The target is a flavin reductase family protein from the Asgard group: MLKKIEKGNSDLYPNPVALISAEYEGKESIITLAWVGTVCSSPPMVSISIRPSRFSYELVKSSREFVINIPTSSMIKQINLCGSKSGKTTDKWRICGFTKQLSKTISVPAIAECPVNMECKVTQVISLGSHEMFIAEVTQVHKDPDIHEKDGEMVVFARGKGGNYGKISRIM

The starting binder is a nanobody: QVQLVESGGALVQPGGSLRLSCAASGFTIKYALLRWYRQAPGKEREWVAGMLGTGRVTSYEDSVKGRFTISRDDARNTVYLQMNSLKPEDTAVYYCNVIRRPEYWGQGTQVTVSS

Predicted complex (target, then binder):
Amino acid sequence: MLKKIEKGNSDLYPNPVALISAEYEGKESIITLAWVGTVCSSPPMVSISIRPSRFSYELVKSSREFVINIPTSSMIKQINLCGSKSGKTTDKWRICGFTKQLSKTISVPAIAECPVNMECKVTQVISLGSHEMFIAEVTQVHKDPDIHEKDGEMVVFARGKGGNYGKISRIM
Amino acid sequence: QVQLVESGGALVQPGGSLRLSCAASGFTIKYALLRWYRQAPGKEREWVAGMLGTGRVTSYEDSVKGRFTISRDDARNTVYLQMNSLKPEDTAVYYCNVIRRPEYWGQGTQVTVSS
């Protein structure tokens, strides 16, 4: 069977799913992102890519801070809400029913219900095309003590038509 | 000039109460994450209490929960720690800490609880 040949596109699947919390001058939002990656281990650094039209872009760019919150499969409704609605007109914390957790190194709250929270300080912003990429140092990590038992609850974006969420299974 | 200045530290008897104040100048505490730390003689500095910059969410170290209350007055640019039912174990230098891009520390105020 011959492979289907396509013009260059973003076919890197599966992707992690992350909830990004941010705050600037009292304005808050949460955005669902899939274009999230580890880019350096020492110092520990990550990237996130955000469209400039999103409210969370303004918050992250102005504050240079955000928290990466790793959701579970029980949060699919919240993942969809934070991915589709604008935080400019919608209070994401309230409609998702998330509990604010104090961060240790930044003033942006973490999502208590998420088993992993990563506090991030932006070191670099790279203009691309449809998105800008924020490179940030991870200044603190919070983990549930049983996080390794929760791998099967982690959510990815899987290849498929529209909003296809997948779960992971441990192979080894 | 940017400063955080703690005041209100004193010698008190066990079971007593004390209110610490932390005045900020040169920057605003509005929307900042507010924290109190303490350092007892011969020990490392430990977190005591914190308050989020957005909303009224507070958190406390287990040994002070129910006895200590962190609060803020944004108009006076001041952080407070109300300490009730004080114990000898609460003897320490207490430090105010404010996280709001960047992080600021106070110089500390001594609290001594002894009979």

The site consists mostly of loops and strands, with an acidic patch (target Glu23, Glu25, Glu28 and Glu65) and a stretch from target Lys100 to Pro109 that offers the hydrophobic Leu102 and Ile106. All three nanobody CDR loops reach it. Numbering is sequential along each chain and follows no antibody scheme. Every structure and outcome here is a computational prediction, and nothing has been measured. Each step mutates the best design so far.

Step 1 is Leu33Ser + Gly50Asn + Thr54Asn. Leu33 in CDR1 rests on target Leu102 and Ser107; in CDR2, Gly50 grazes target Leu102 and Thr54 hydrogen-bonds to target Glu28 and Lys100. Predicted affinity is far lower. No reliable pose emerges, perhaps partly because serine gives up hydrophobic packing.

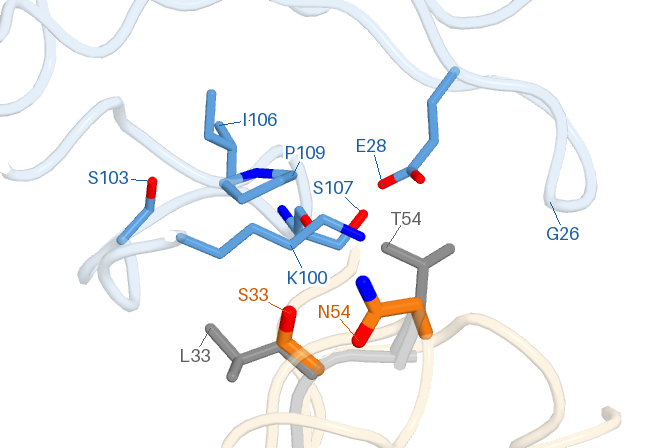
Thr54Asn and Leu33Ser on the earlier pose near target Glu28, Lys100 and Ser107, with old side chains gray, new ones orange and target residues blue. Dashes in these pictures mark polar contacts in a single prediction; the discussion ignores those that don't recur across predictions.

Step 2, Gly50Ala + Ile99Met, changes the same glycine and a CDR3 isoleucine lying against target Thr105 and Ile106. Computed binding goes down. Met99 keeps target Ile106 and adds a backbone hydrogen bond to target Ser107, but binder Leu33 and Ser59 lose their packing against target Leu102, which may outweigh that gain.

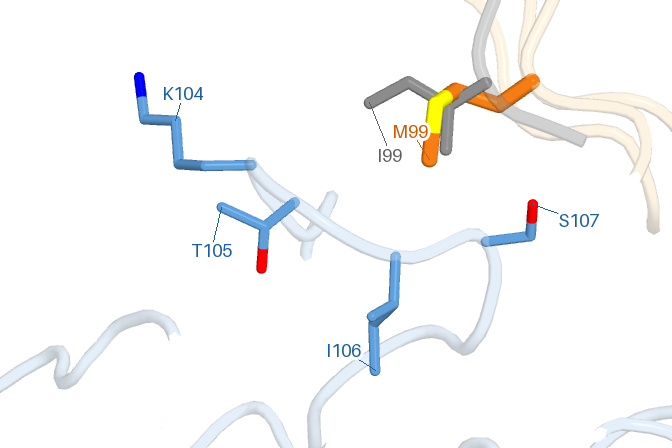
Ile99Met beside target Thr105, Ile106 and Ser107.

In step 3, Arg35Glu + Thr54Tyr replaces an arginine that hydrogen-bonds to the backbone of target Lys104 and the threonine beside target Glu28. The pair is predicted to be strongly deleterious. The binder cannot be placed with confidence; charge reversal and added bulk are both plausible causes.

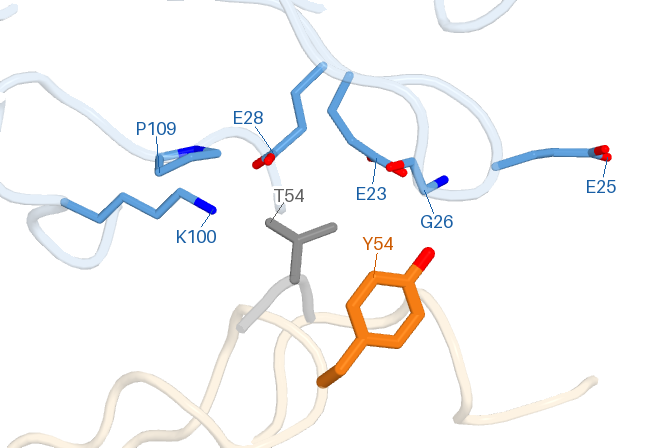
Thr54Tyr on the earlier pose near target Glu23, Glu28 and Lys100.

Step 4, Thr54Asn + Val57Leu, alters that threonine and a CDR2 valine that brushes target Lys100 and Leu102. The variant is predicted to bind much worse. Its pose is uncertain, but asparagine may be unable to reproduce threonine's compact hydrogen-bonding geometry.

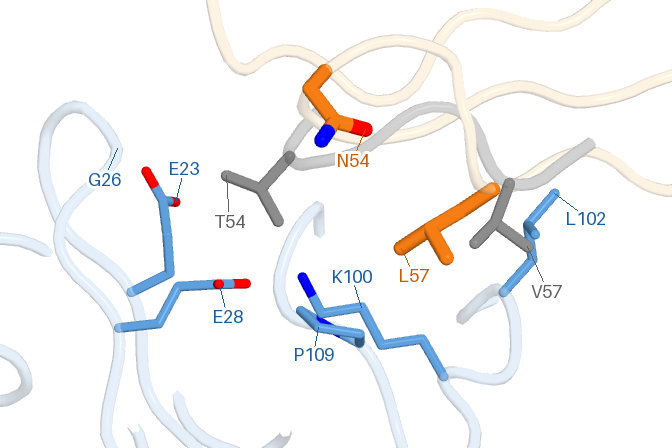
Thr54Asn and Val57Leu on the earlier pose near target Glu28, Lys100 and Leu102.

Step 5 is Leu33Phe + Gly50Phe, at two positions facing target Leu102. It underperforms badly in silico. There is no dependable pose, and two new rings may crowd the same target leucine.

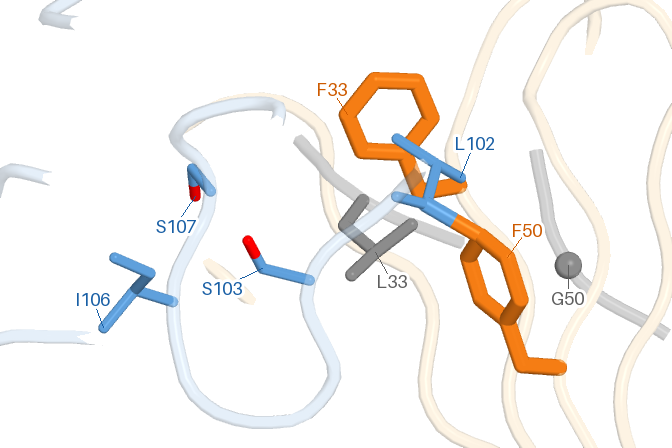
Leu33Phe and Gly50Phe near target Leu102 and Ser107.

Step 6 combines Tyr31Arg + Thr54Gln + Arg101Leu. Tyr31 covers target Glu25 and Gly26, Thr54 bonds to target Glu28, and Arg101 forms salt bridges with target Glu23 and Glu65. Computed binding goes down sharply. The new contacts are unresolved, though leucine cannot form those salt bridges, which probably contributes.

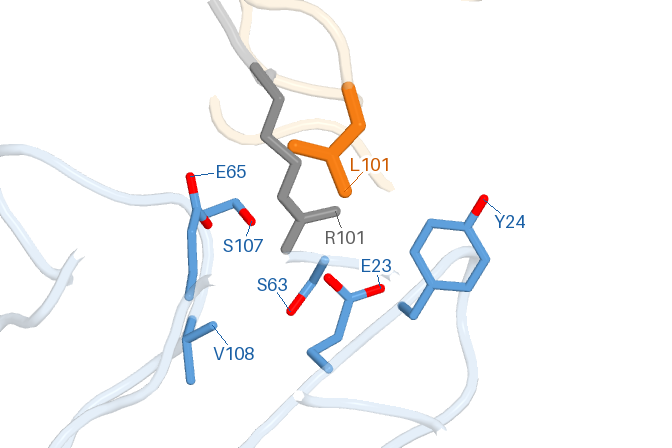
Arg101Leu near target Glu23, Ser63 and Glu65.

Step 7 is Leu34Val + Ile99Leu. Leu34 has no steady contact with the target, while Ile99 sits on target Thr105 and Ile106. The pair is predicted to be beneficial, and both mutations are carried forward. Leu99 keeps target Ile106. Thr54 gains a backbone hydrogen bond to target Lys100 but stops packing against target Glu28, and Arg101 loses its hydrogen bond to target Ser107. These contacts do not clearly explain the gain, and neither mutation can be credited alone.

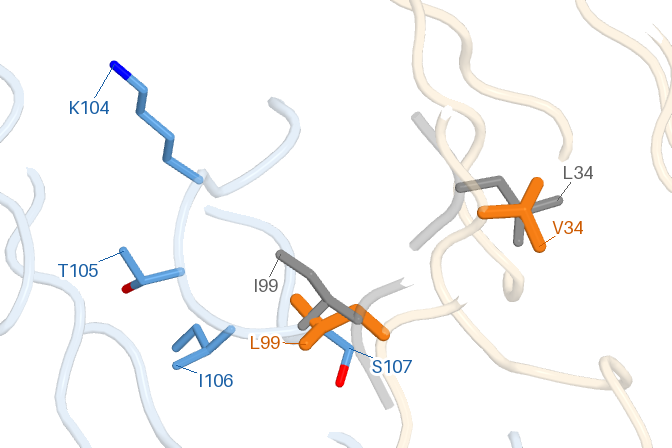
Ile99Leu and Leu34Val with target Thr105, Ile106 and Ser107.

Step 8, Tyr31Leu + Gly50Asn + Arg101Gly, changes the tyrosine over target Glu25, the glycine near target Leu102 and an arginine that now only skims target Ser63. Predicted affinity is much lower. No pose is trustworthy; losing the ring or loosening CDR3 with glycine could be responsible.

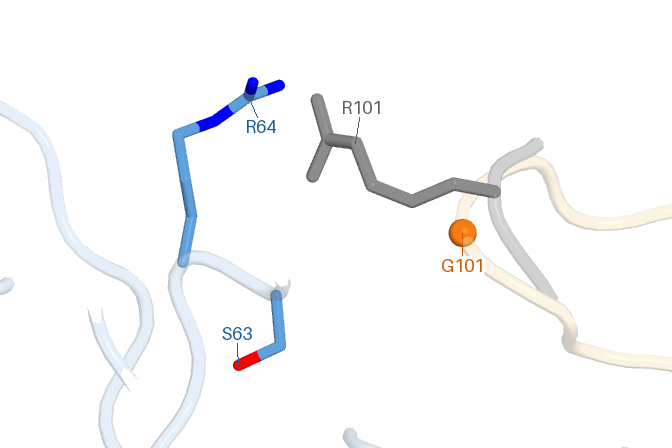
Arg101Gly on the earlier pose near target Ser63 and Arg64.

Step 9, Gly55Ser + Val57Ile, enlarges two CDR2 residues in glancing contact with target Lys100. This design is predicted to bind far worse. Ile57 now presses against that lysine and Ser55 still just reaches it, but Thr54 loses its backbone hydrogen bond there. The loop may need glycine's flexibility or valine's smaller size.

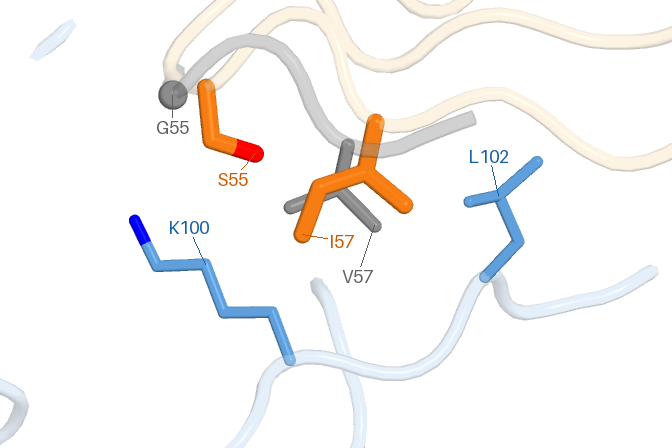
Val57Ile and Gly55Ser beside target Lys100 and Leu102.

Step 10 is Tyr31His + Leu52Val + Val57Asp. Tyr31 lies on target Glu25 and Gly26, Leu52 nestles among target Lys100, Leu102 and Pro109, and Val57 borders that patch. The combination is predicted to be highly deleterious. Placement becomes unreliable, possibly because valine underfills the patch while aspartate brings a charge beside it.

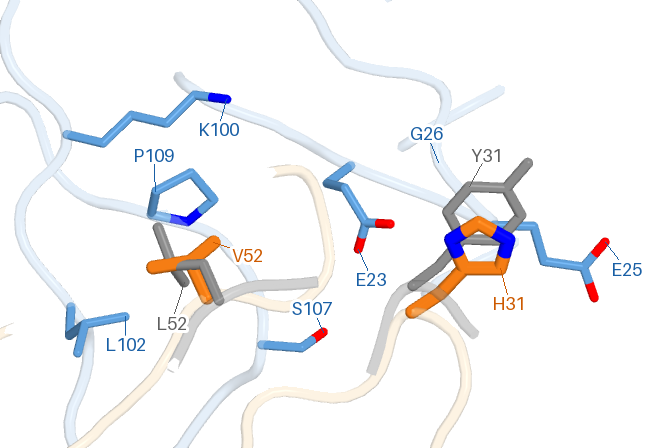
Leu52Val and Tyr31His near target Glu25, Leu102 and Pro109.

Step 11 makes Thr54Asn + Val57Gln + Leu99His. Thr54 now contacts target Gly26 and Lys100, Val57 grazes that lysine, and Leu99 leans on target Ile106. Computed binding goes down steeply. The pose is undetermined, but polar histidine is plausibly a poor partner for an isoleucine.

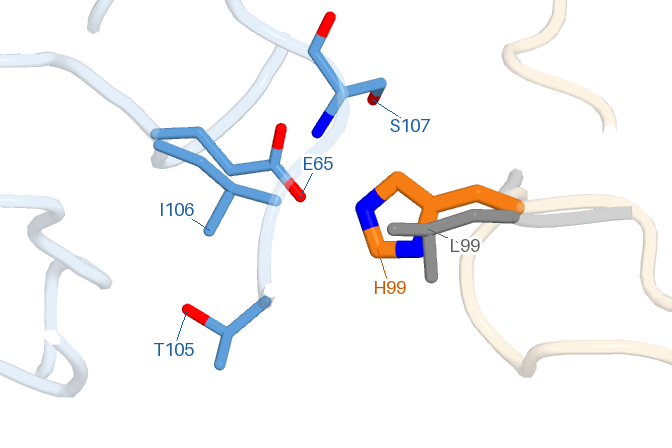
Leu99His on the earlier pose near target Thr105 and Ile106.

In step 12, Gly50Ser + Ser59Phe + Arg101Gly changes two residues next to target Leu102 and the arginine near target Ser63. The variant greatly underperforms in silico. Without a credible pose, crowding by phenylalanine and a floppier CDR3 remain guesses.

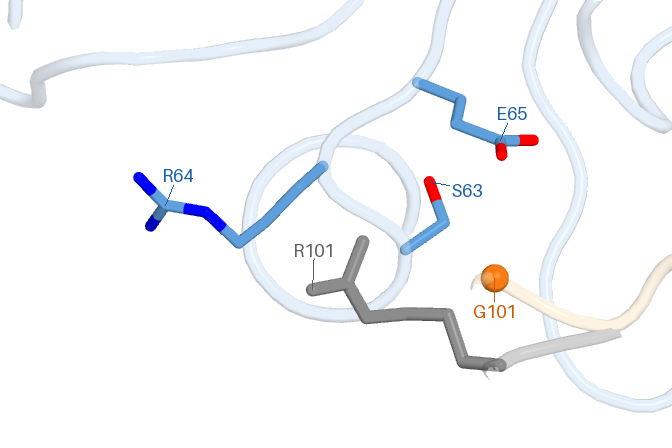
Arg101Gly near target Ser63, Arg64 and Glu65.

Step 13, Tyr31Lys + Leu33Asn, replaces the CDR1 side chains resting on target Glu25 and Leu102, respectively. Predicted affinity is far lower, and no clear binding mode appears. Lysine might suit the acidic patch, but any attraction seems insufficient to replace aromatic and aliphatic packing.

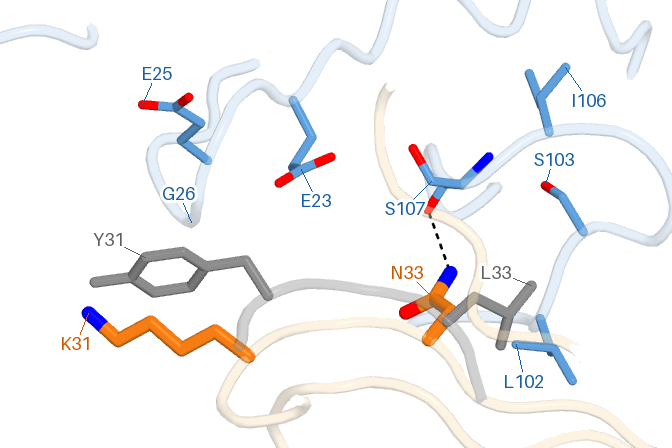
Leu33Asn and Tyr31Lys near target Glu25, Gly26 and Leu102.

Step 14 is Leu52Trp + Thr54Phe. Both original residues contact target Lys100, with the leucine also on target Leu102 and Pro109. The result is predicted to bind much worse. Its contacts cannot be assigned, though two large rings probably exceed the room available.

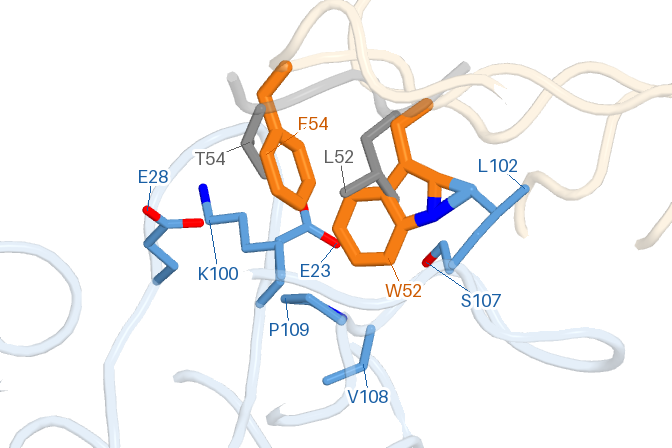
Leu52Trp and Thr54Phe near target Lys100, Leu102 and Pro109.

Step 15, Thr54Tyr + Val57Gln, changes the threonine against target Gly26 and the valine bordering target Lys100 and Leu102. Computed binding goes down markedly, with no settled pose. Asparagine, glutamine, phenylalanine and tyrosine at binder position 54 have all accompanied large losses, suggesting a tight fit for threonine, although none is tested alone.

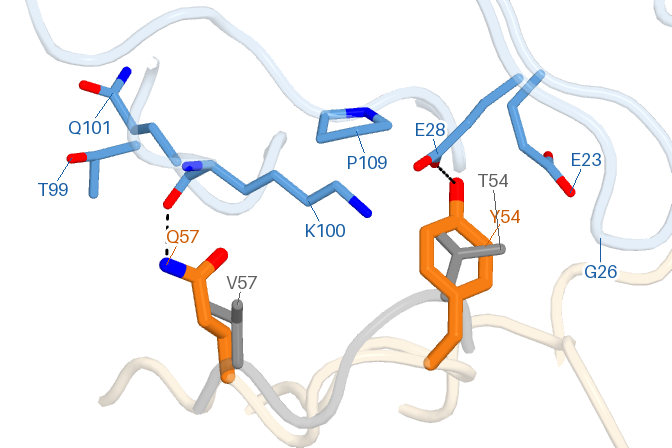
Thr54Tyr and Val57Gln near target Gly26, Glu28 and Lys100.

Step 16, Arg35Phe + Leu99Phe, replaces the arginine bonded to the backbone of target Lys104 and the leucine on target Ile106. It is predicted to be severely deleterious. The pose is again doubtful; phenylalanine cannot donate that hydrogen bond and may be too bulky at position 99.

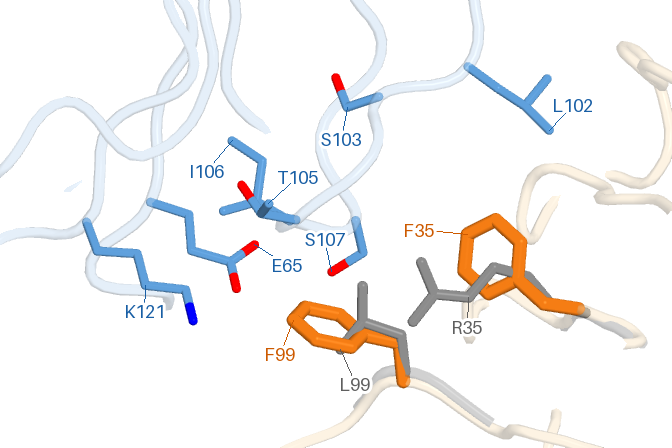
Leu99Phe and Arg35Phe on the earlier pose near target Leu102, Thr105 and Ile106.

Step 17 is Leu33Met + Arg100Lys + Pro102Asp. Leu33 rests on target Leu102, binder Arg100 forms a salt bridge with target Glu25, and binder Pro102 makes no steady contact. The variant outperforms the best design so far in silico, and all three mutations are kept. Met33 reaches target Ser107 as well as Leu102. Binder Lys100 only brushes target Glu25, Glu65 and Ser107, binder Asp102 has no persistent contact, and Thr54 loses its backbone hydrogen bond to target Lys100. Methionine's flexible reach may help, but its effect is not isolated.

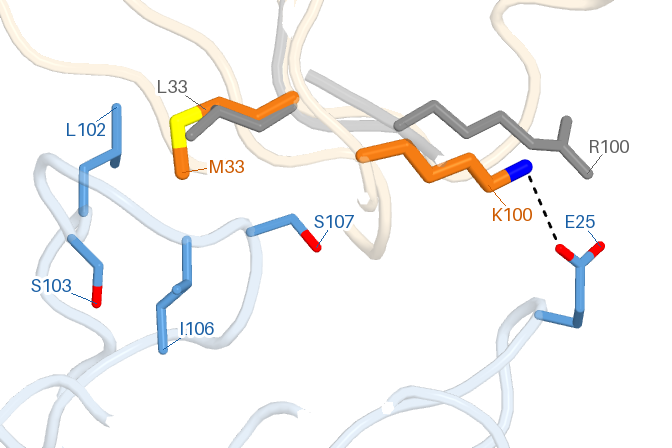
Leu33Met and Arg100Lys near target Glu25, Leu102 and Ser107.

The best design overall carries Leu33Met + Leu34Val + Ile99Leu + Arg100Lys + Pro102Asp: QVQLVESGGALVQPGGSLRLSCAASGFTIKYAMVRWYRQAPGKEREWVAGMLGTGRVTSYEDSVKGRFTISRDDARNTVYLQMNSLKPEDTAVYYCNVLKRDEYWGQGTQVTVSS

It is predicted to bind far better than the starting nanobody, with moderate confidence in the modelled interface.

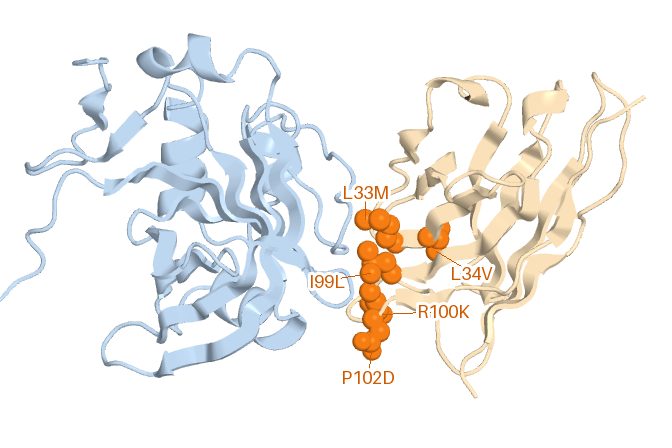
The final complex, with the target pale blue, the binder pale orange and side chains that differ from the start as orange spheres.

For this target, the predictions favor medium-sized nonpolar side chains along the hydrophobic stretch: methionine or leucine at binder position 33 on target Leu102, Leu52 among target Lys100, Leu102 and Pro109, and Leu99 on target Thr105 and Ile106. Binder Val57 and Ser59 complete that packing. Around it, they favor Tyr31 over target Glu25 and Gly26, a compact Thr54 hydrogen-bonded to target Glu28, and Arg35 and Arg101 bonded to the target backbone at Lys104 and Ser62, respectively. A salt bridge from binder position 100 appears dispensable.

They disfavor new aromatic rings at these contacts, polar replacements for the nonpolar residues, and loss of binder Gly50, Gly55, Arg35 or Arg101. Because every step changes several residues, each preference is an inference from combinations.